The target was a DUF4911 domain-containing protein from Desulfobacterales: MSTRKSYYRINRNQICFVRFILEAYEGIALMRTINAKKGIIEIMTAPGCENDVDEILHSLSQSIKMIPINGEQYNDE

The starting binder was an antibody Fv: VH: EVQLVESGGGLVQPGGSLRLSCAASGFTFSTRHMSWVRQAPGKGLEWVSLITYNGRTLYADSVKGRFIISRDNSKNTLYLQMNSLRAEDTAVYYCAREKPLLKYSVWGQGTTVTVSS VL: DIQLTQSPSFLSASVGDRVTITCRASQGDNTFFAWYQQKPGKAPKLLIYGASSLQSGVPSRFSGSGSGTEFKLTISSLQPEDFATYYCQQGDFFLVVTFGQGTRLEIK

Folding the sequences together gives this model.
């Protein structure tokens, strides 16, 4: 089983907000800032936690604009 | 089956103390945030406290300094120590499991606390 | 400090009616929103999360909408089992939670 990685563009001013929220869920999801100026973030999802993390991301998207992007070039595996 | 079962409610005098317990089963307790939510007779829901999976605590202003939330992950149990009780603390107290973000999809049946002379 | 105000506080309607309950928040940014149903003597039941997402097992006649500081719960065709009190709930990124005061829905 492997960690799922997904990528988003968000308002750069909201990176700290998203990080703070996800730190409460470090058992199932982790955030990495890929490009702070462009607002690009990576969300790593623990195996088997995909539904819970998708619900987190959906809830966040109701409060902030989260644009899914292709992040294959940022995958360091 | 996912279950939460509250216990420890009862009648107590103002200024007294009471400890509530919530026994959890059917899920991995140690990875979940947990909350207490109360409801006074004939009134609405009031969030009381949250404890994160790793032990950080938050309280509503109305109980801060008097109530202490805690958890024992080895026993799959959530606690609420209620001190300096007041008449306005009279309520049904629910244990609830947080599902990200800040939604409560699993609730216990509640335990009743009555603060009366 | 987040304040949630529901309107109306009380609503009487007939089976088959379309019903809308509104929740207004004092703050809208960096917050998360949900709706609950509570029947007498029972624990609350989650209906809607993320402002508009339907919780598993909830009938499709329930829907949520809104953003910012104003949110609505709609029941498209009221059924007899929908007699209940409805609560909105908001959480913020500091994990603080607030409930609205409730809307009691009675079926005529």
């Amino acid at each position: 089983m492997s960690t799922r990685k997904s990528y988003y563009r968000i308002n750069r001013n909201q990176i700290c907000f998203v990080r703070f929220i996800l730190e409460a869920y470090e058992g199932i999801a982790l955030m990495r800032t890929i490009n702070a100026k462009k607002g690009i973030i990576e969300i790593m999802t623990a195996p088997g936690c995909e539904n819970d993390v998708d619900e987190i991301l959906h809830s966040l998207s109701q409060s902030i604009k989260m644009i899914p992007i292709n992040g294959e070039q940022y995958n360091d595996e | 089956e996912v279950q939460l079962v509250e216990s420890g409610g009862g009648l107590v005098q103002p200024g007294g103390s009471l400890r509530l317990s919530c026994a959890a089963s059917g899920f991995t307790f140690s990875t979940r945030h947990m909350s207490w939510v109360r409801q006074a007779p004939g009134k609405g829901l009031e969030w009381v406290s949250l404890i994160t999976y790793n032990g950080r605590t938050l309280y509503a202003d109305s109980v801060k300094g008097r109530f202490i939330i805690s958890r024992d992950n080895s026993k799959n149990t959530l606690y609420l120590q209620m001190n300096s009780l007041r008449a306005e603390d009279t309520a049904v107290y629910y244990c609830a499991r947080e599902k990200p973000l800040l939604k409560y999809s699993v609730w216990g049946q509640g335990t009743t606390v009555t603060v009366s002379s | 400090d987040i304040q949630l105000t529901q309107s109306p506080s009380f609503l009487s309607a007939s089976v088959g009616d379309r019903v809308t309950i509104t929740c207004r928040a004092s703050q809208g940014d960096n917050t998360f929103f949900a709706w609950y149903q509570q029947k007498p003597g029972k624990a609350p039941k989650l209906l809607i999360y993320g402002a508009s997402s339907l919780q598993s097992g909830v009938p499709s006649r329930f829907s949520g909408s809104g953003s910012g500081t104003e949110f609505k719960l709609t029941i498209s065709s009221l059924q007899p089992e929908d007699f209940a009190t409805y609560y909105c709930q908001q959480g913020d990124f500091f994990l603080v939670v607030t409930f609205g005061q409730g809307t009691r829905l009675e079926i005529k």

The site was largely helical, with a hydrophobic patch of Phe17, Ile21, Tyr25, Ile56 and Leu60 bordered by the acidic Asp52 and Glu55. Target residues carry no prefix here, while H: and L: mark the binder's heavy and light chains, each numbered sequentially. Every structure and binding outcome came from prediction, with nothing measured at the bench. Each variant was built on and compared with the incumbent, the best design up to that point.

We begin with L:Asn30 to Tyr and L:Phe94 to Ala, whose original side chains touched Phe17 and Phe20, respectively. Predicted association was favored over the starting design, and this variant became the incumbent. L:Tyr30 reached both Phe17 and Ile64, while L:Ala94 only grazed Phe20. The added ring may have covered more hydrophobic surface, though neither substitution was tested alone.

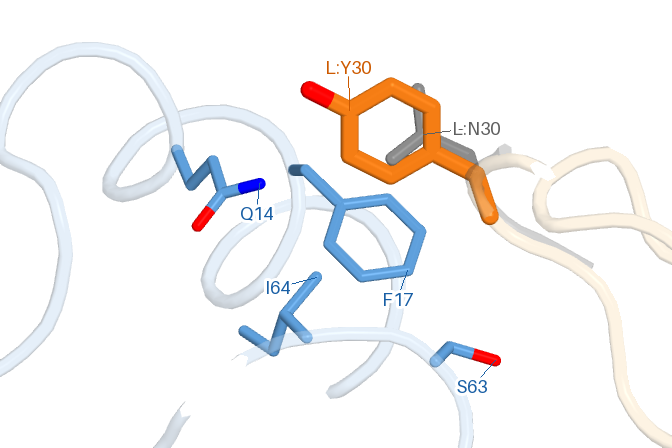
L:Asn30 to Tyr near Gln14, Phe17, Ser63 and Ile64, with the old side chain gray, the new one orange and target residues blue. The close-ups each come from a single predicted structure, whose polar contacts are dashed; a bond that most other predictions lack is treated as absent in the text.

Next came L:Tyr49 to Glu, at a framework position with no steady target contact in the incumbent. This variant was predicted to bind less avidly. It could not be placed reliably on the target, and the contacts offered no explanation.

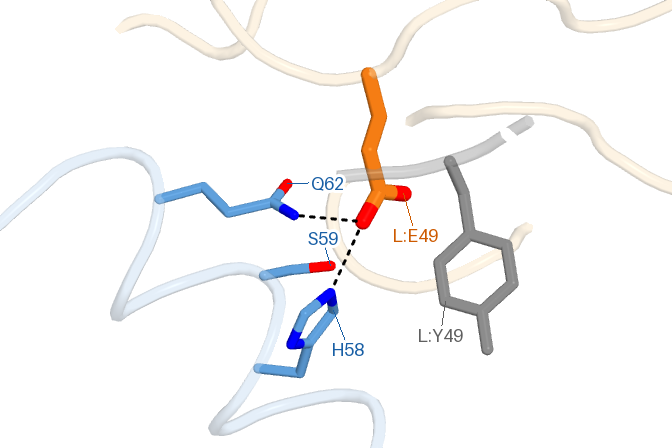
L:Tyr49 to Glu, with His58, Ser59 and Gln62.

One variant combined L:Tyr30 to Glu, L:Ser53 to Thr and L:Leu95 to Tyr. The tyrosine lay against Phe17 and Ile64, the serine hydrogen-bonded to His58, and the leucine brushed Ala24. The combination was expected to weaken binding, and its pose was uncertain. A carboxylate would plausibly suit Phe17 and Ile64 poorly, but the cause was not isolated.

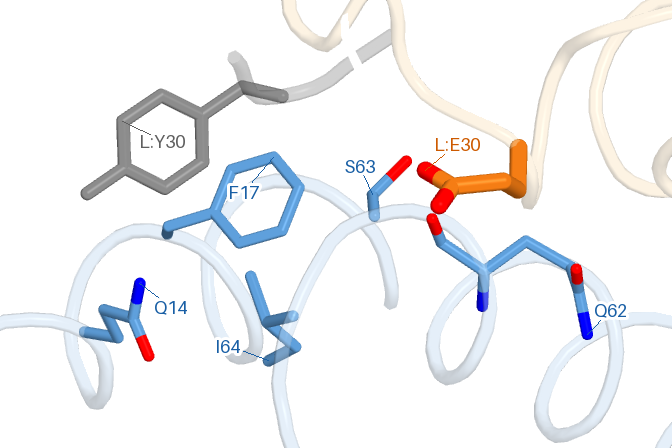
L:Tyr30 to Glu, overlaid on the earlier design's pose, near Phe17, Ser63 and Ile64.

In the heavy chain, H:Thr31 to Ser was paired with H:Leu101 to Pro. The threonine had no regular partner, whereas the leucine nestled among Ile21, Tyr25, Ile56, Ser59 and Leu60. What the pair did, basically, was leave predicted binding as it was. H:Ser31 stayed unengaged, and H:Pro101 touched Glu55 and Ile56. The salt bridge from H:Arg32 to Asp52 disappeared, while L:Tyr30 gained a backbone hydrogen bond with Ser63, so gains and losses may have balanced.

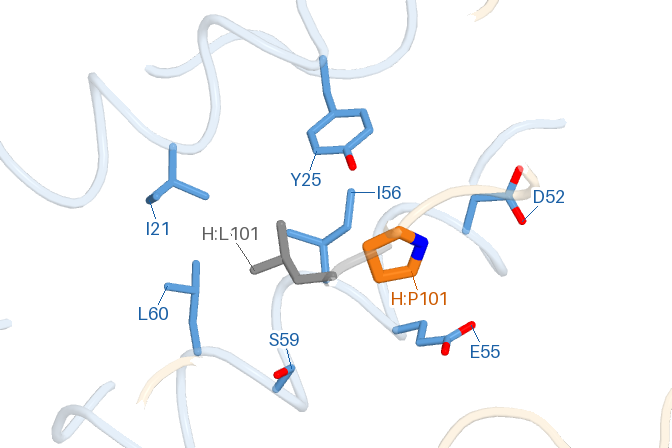
H:Leu101 to Pro, with Ile21, Tyr25, Glu55, Ile56 and Leu60.

L:Phe93 to Ser removed a ring that rested against Phe17, Phe20 and Ile21. Modelled engagement of the target persisted essentially unchanged. The serine kept only Phe17, but L:Leu95 settled against Ala24, and H:Lys103 traded its Glu55 salt bridge for a hydrogen bond to Ser59. The ring was apparently dispensable in this background.

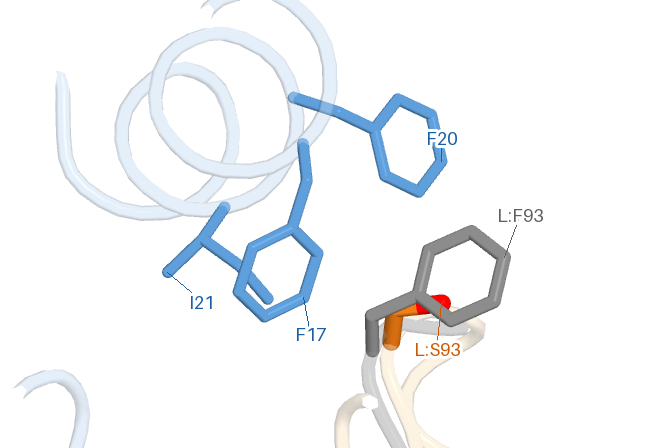
L:Phe93 to Ser, with Phe17, Phe20 and Ile21.

H:Leu101 to His returned to the leucine in the middle of the hydrophobic patch. Predicted association was strongly disfavored relative to the incumbent, and no dependable pose emerged. Burying a polar imidazole among Ile21, Ile56 and Leu60 probably cost hydration that those neighbors could not replace.

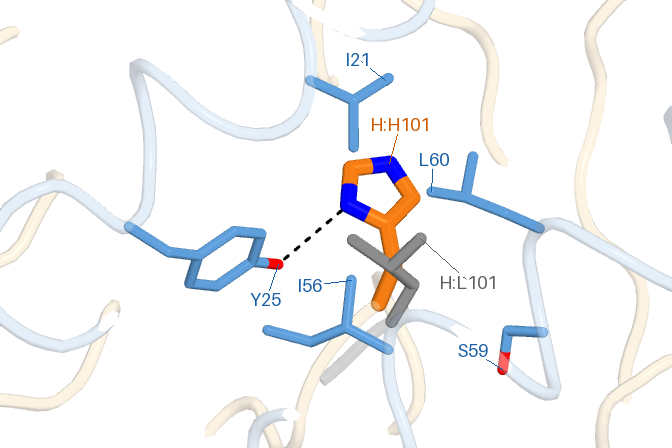
H:Leu101 to His, with Ile21, Tyr25, Ile56, Ser59 and Leu60.

L:Ser53 to Thr was then tried alone, at the hydrogen bond to His58. This variant was predicted to bind about as well as the incumbent. Threonine kept the hydroxyl and the bond, although H:Lys103 lost its bridge to Glu55. That suggested the earlier three-way variant had suffered from L:Glu30, L:Tyr95 or both.

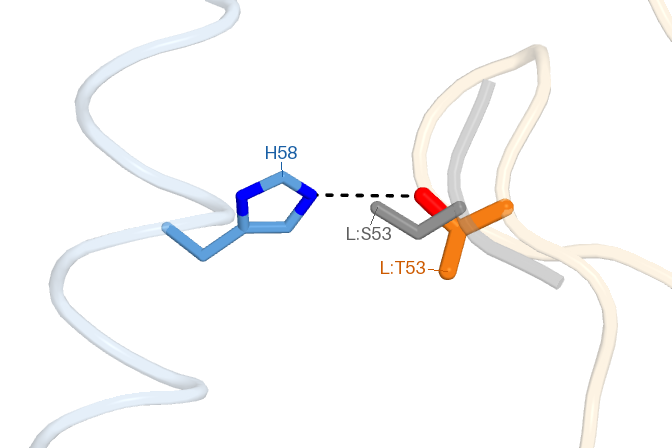
L:Ser53 to Thr, with His58.

H:Arg56 to Lys, at a residue that skimmed Phe20, came with H:Leu101 to Tyr in the hydrophobic patch. Together they were expected to weaken binding, and the model found no convincing placement. Tyrosine may have been too bulky or polar for the leucine's niche, though the lysine could have contributed.

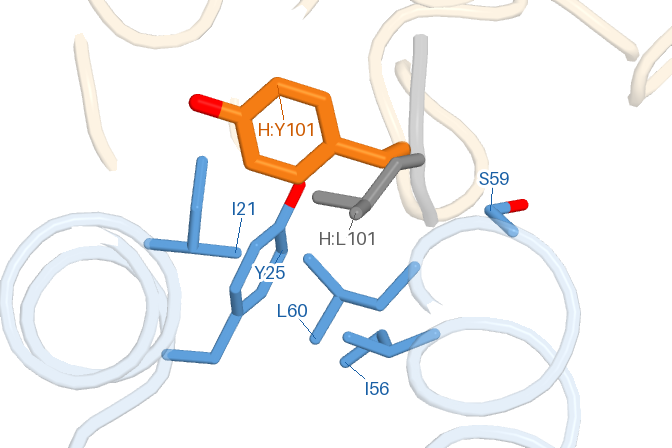
H:Leu101 to Tyr, with Ile21, Tyr25, Ile56, Ser59 and Leu60.

The same leucine was changed again in H:Leu101 to Ile, alongside L:Thr31 to Ile, where the threonine made a backbone hydrogen bond with Ser63. In effect, these left predicted binding where it stood. H:Ile101 kept the leucine's partners except Ile56 and added a backbone hydrogen bond with Ser59, while L:Ile31 preserved the Ser63 bond. Similar size and hydrophobicity probably made the exchange at H:101 easy.

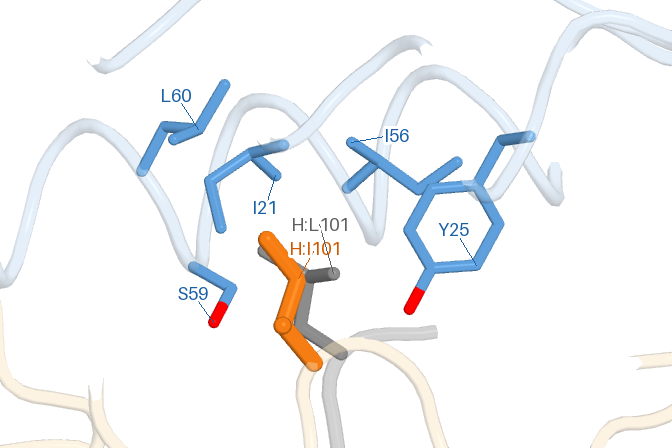
H:Leu101 to Ile, with Ile21, Tyr25, Ile56, Ser59 and Leu60.

L:Phe32 to Asp replaced a ring in contact with Ile21, Ser59 and Leu60. Computed engagement waned sharply, leaving no trustworthy pose. The likely cost was both lost nonpolar packing and a charge pressed against hydrophobic side chains.

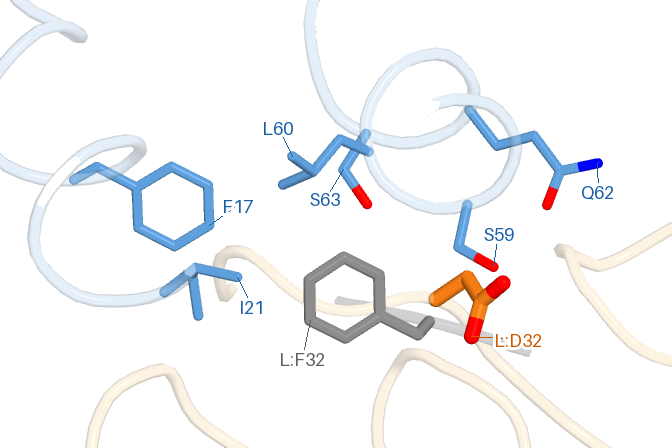
L:Phe32 to Asp, with Phe17, Ile21, Ser59 and Leu60.

H:Lys103 to Ile altered a residue that formed a salt bridge with Glu55. Predicted association was disfavored relative to the incumbent, and the placement was unreliable. The bridge alone could not explain this, since other variants had lost it without penalty. Perhaps a polar or positive side chain simply suited this acidic edge better.

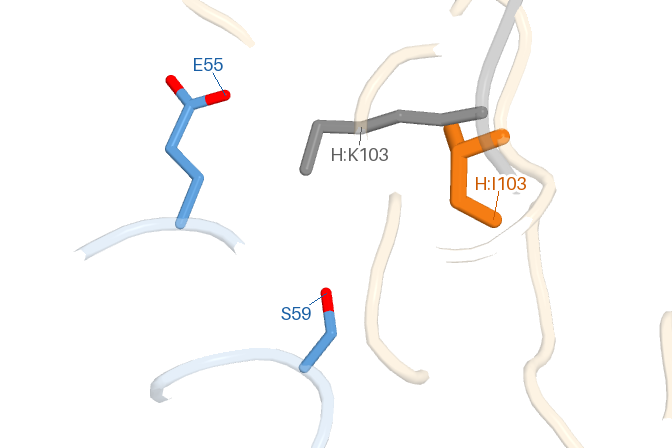
H:Lys103 to Ile, with Glu55 and Ser59.

Another variant joined H:His33 to Tyr, L:Ser53 to Glu and L:Phe93 to Asp. The histidine hydrogen-bonded to the Ala24 backbone and leaned on Ala24 and Tyr25, the serine bonded to His58, and the phenylalanine met Phe17, Phe20 and Ile21. The variant was predicted to bind less avidly, with no well-defined pose. Disrupted hydrogen bonds or an acid beside the hydrophobic patch could each have been responsible.

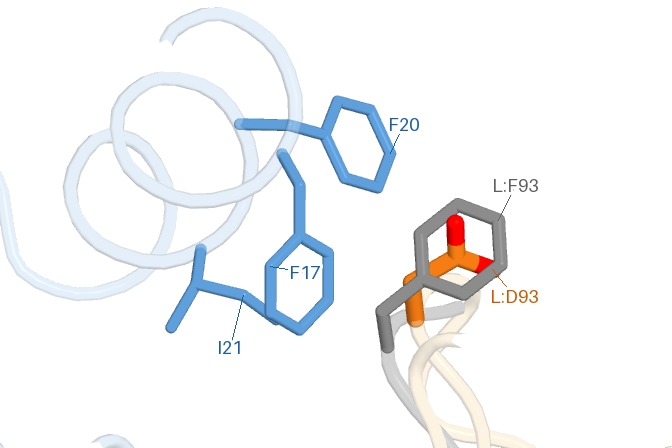
L:Phe93 to Asp, with Phe17, Phe20 and Ile21.

L:Gly50 to Arg was combined with L:Ser53 to Asp. The glycine only just reached His58 and Gln62, and the serine was again the hydrogen-bond partner of His58. The pair was expected to leave binding as it was. L:Arg50 formed a salt bridge with Glu55, lay along His58, Ser59 and Gln62, and made a backbone hydrogen bond with Gln62. However, L:Asp53 held no steady contact and H:Lys99 lost its own bridge to Glu55, so the arginine may merely have replaced existing interactions.

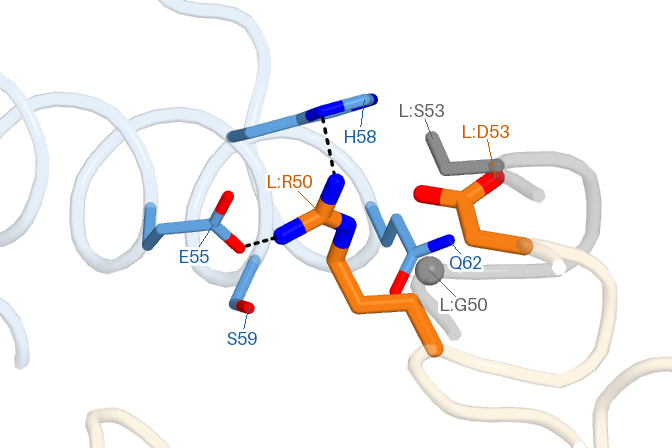
L:Gly50 to Arg and L:Ser53 to Asp, with Glu55, His58, Ser59 and Gln62.

H:Tyr53 to Ile changed a CDR-H2 residue that rested on Ala24. What this did was boost predicted binding by a large margin, making the variant the new incumbent. The isoleucine fitted against Tyr25 and Ile28, and H:Thr31 also reached Ile28. Ser59 gained hydrogen bonds with H:Leu101, through the backbone, and with H:Lys103, which left Glu55. The smaller, branched side chain probably let the heavy chain seat more snugly by the Ile28 loop.

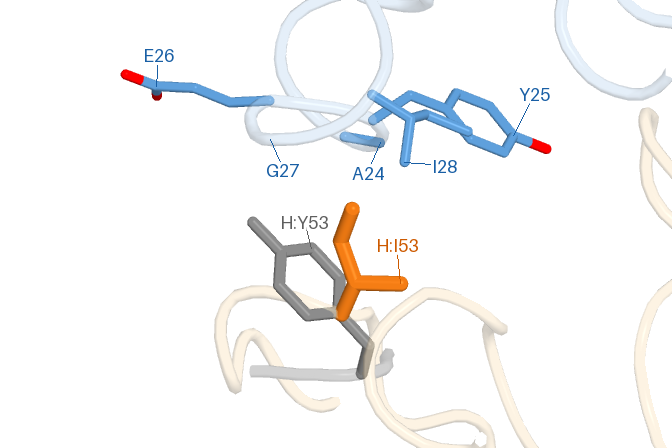
H:Tyr53 to Ile, with Ala24, Tyr25, Gly27 and Ile28.

On that background came H:Leu58 to Ile, H:Leu101 to Pro and L:Leu95 to Phe. H:Leu58 had no steady contact, H:Leu101 filled the hydrophobic patch and bonded to Ser59, and L:Leu95 touched Ala24. Modelled engagement intensified, and this variant took over as the incumbent. H:Ile58 remained unengaged, H:Pro101 touched Ile56 and Ser59, and L:Phe95 spanned Ile21, Ala24 and Tyr25. L:Tyr30 gained contact with Ser63, while L:Phe93 let go of Phe20. The new ring may have covered surface that H:Leu101 had vacated, but no substitution could be credited individually.

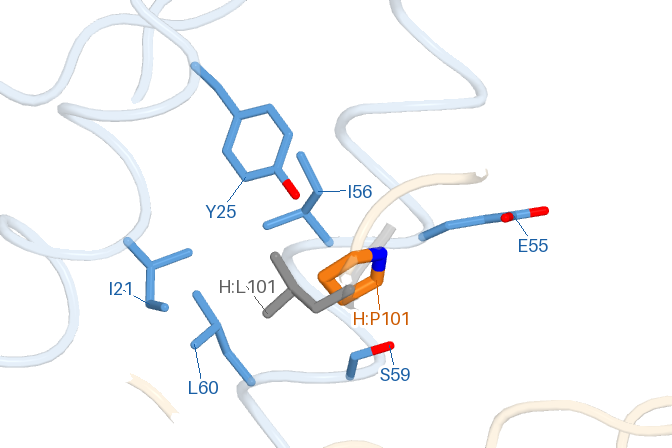
H:Leu101 to Pro, with Ile21, Tyr25, Ile56, Ser59 and Leu60.

L:Phe93 to Glu replaced a ring that by then touched Phe17, Ile21 and Leu60. Predicted association was heavily disfavored relative to the incumbent. The glutamate touched only Phe20, H:Pro101 lost Ile56, and L:Tyr30 lost its hydrogen bonds with Gln14 and Ser63. Since serine had been tolerated here, charge was the likelier problem, although the ring may also have mattered more in this background.

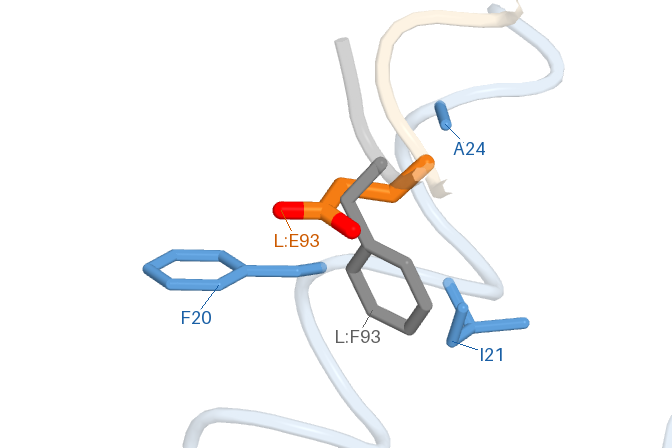
L:Phe93 to Glu, with the old binder overlaid on the new pose, near Phe20, Ile21 and Ala24.

The best design overall therefore carried H:Tyr53 to Ile, H:Leu58 to Ile, H:Leu101 to Pro, L:Asn30 to Tyr, L:Phe94 to Ala and L:Leu95 to Phe. It was predicted to bind far better than the starting Fv, with moderate confidence in the modelled interface.

Its sequence was: VH: EVQLVESGGGLVQPGGSLRLSCAASGFTFSTRHMSWVRQAPGKGLEWVSLITINGRTIYADSVKGRFIISRDNSKNTLYLQMNSLRAEDTAVYYCAREKPPLKYSVWGQGTTVTVSS VL: DIQLTQSPSFLSASVGDRVTITCRASQGDYTFFAWYQQKPGKAPKLLIYGASSLQSGVPSRFSGSGSGTEFKLTISSLQPEDFATYYCQQGDFAFVVTFGQGTRLEIK

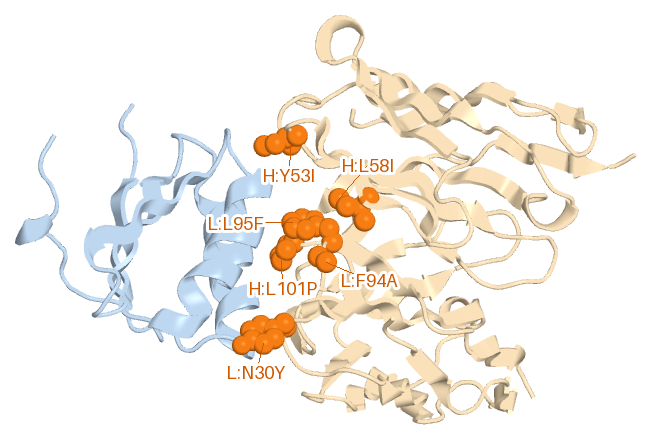
The whole final complex, with the target pale blue, the binder pale orange and side chains that differ from the start as orange spheres.

So what did this target want? The predictions favored nonpolar cover for its hydrophobic patch, with aromatic rings at L:30, L:32, L:93 and L:95 facing the surface formed by Phe17, Ile21, Tyr25, Leu60 and Ile64. They favored a branched aliphatic residue at H:53 beside Tyr25, the clearest gain from a single substitution, and a compact nonpolar one at H:101, whether leucine, isoleucine or proline. Around that core, the best model kept H:His33 bonded to the Ala24 backbone, H:Glu98 bonded to Tyr25, and H:Arg32 and H:Lys99 paired with Asp52 and Glu55, though none of these was tested alone.

The predictions argued against acids at L:32, L:49 and L:93, histidine at H:101, and isoleucine in place of H:Lys103. On the weaker evidence of combined substitutions, they also disfavored glutamate at L:30 and tyrosine at H:101.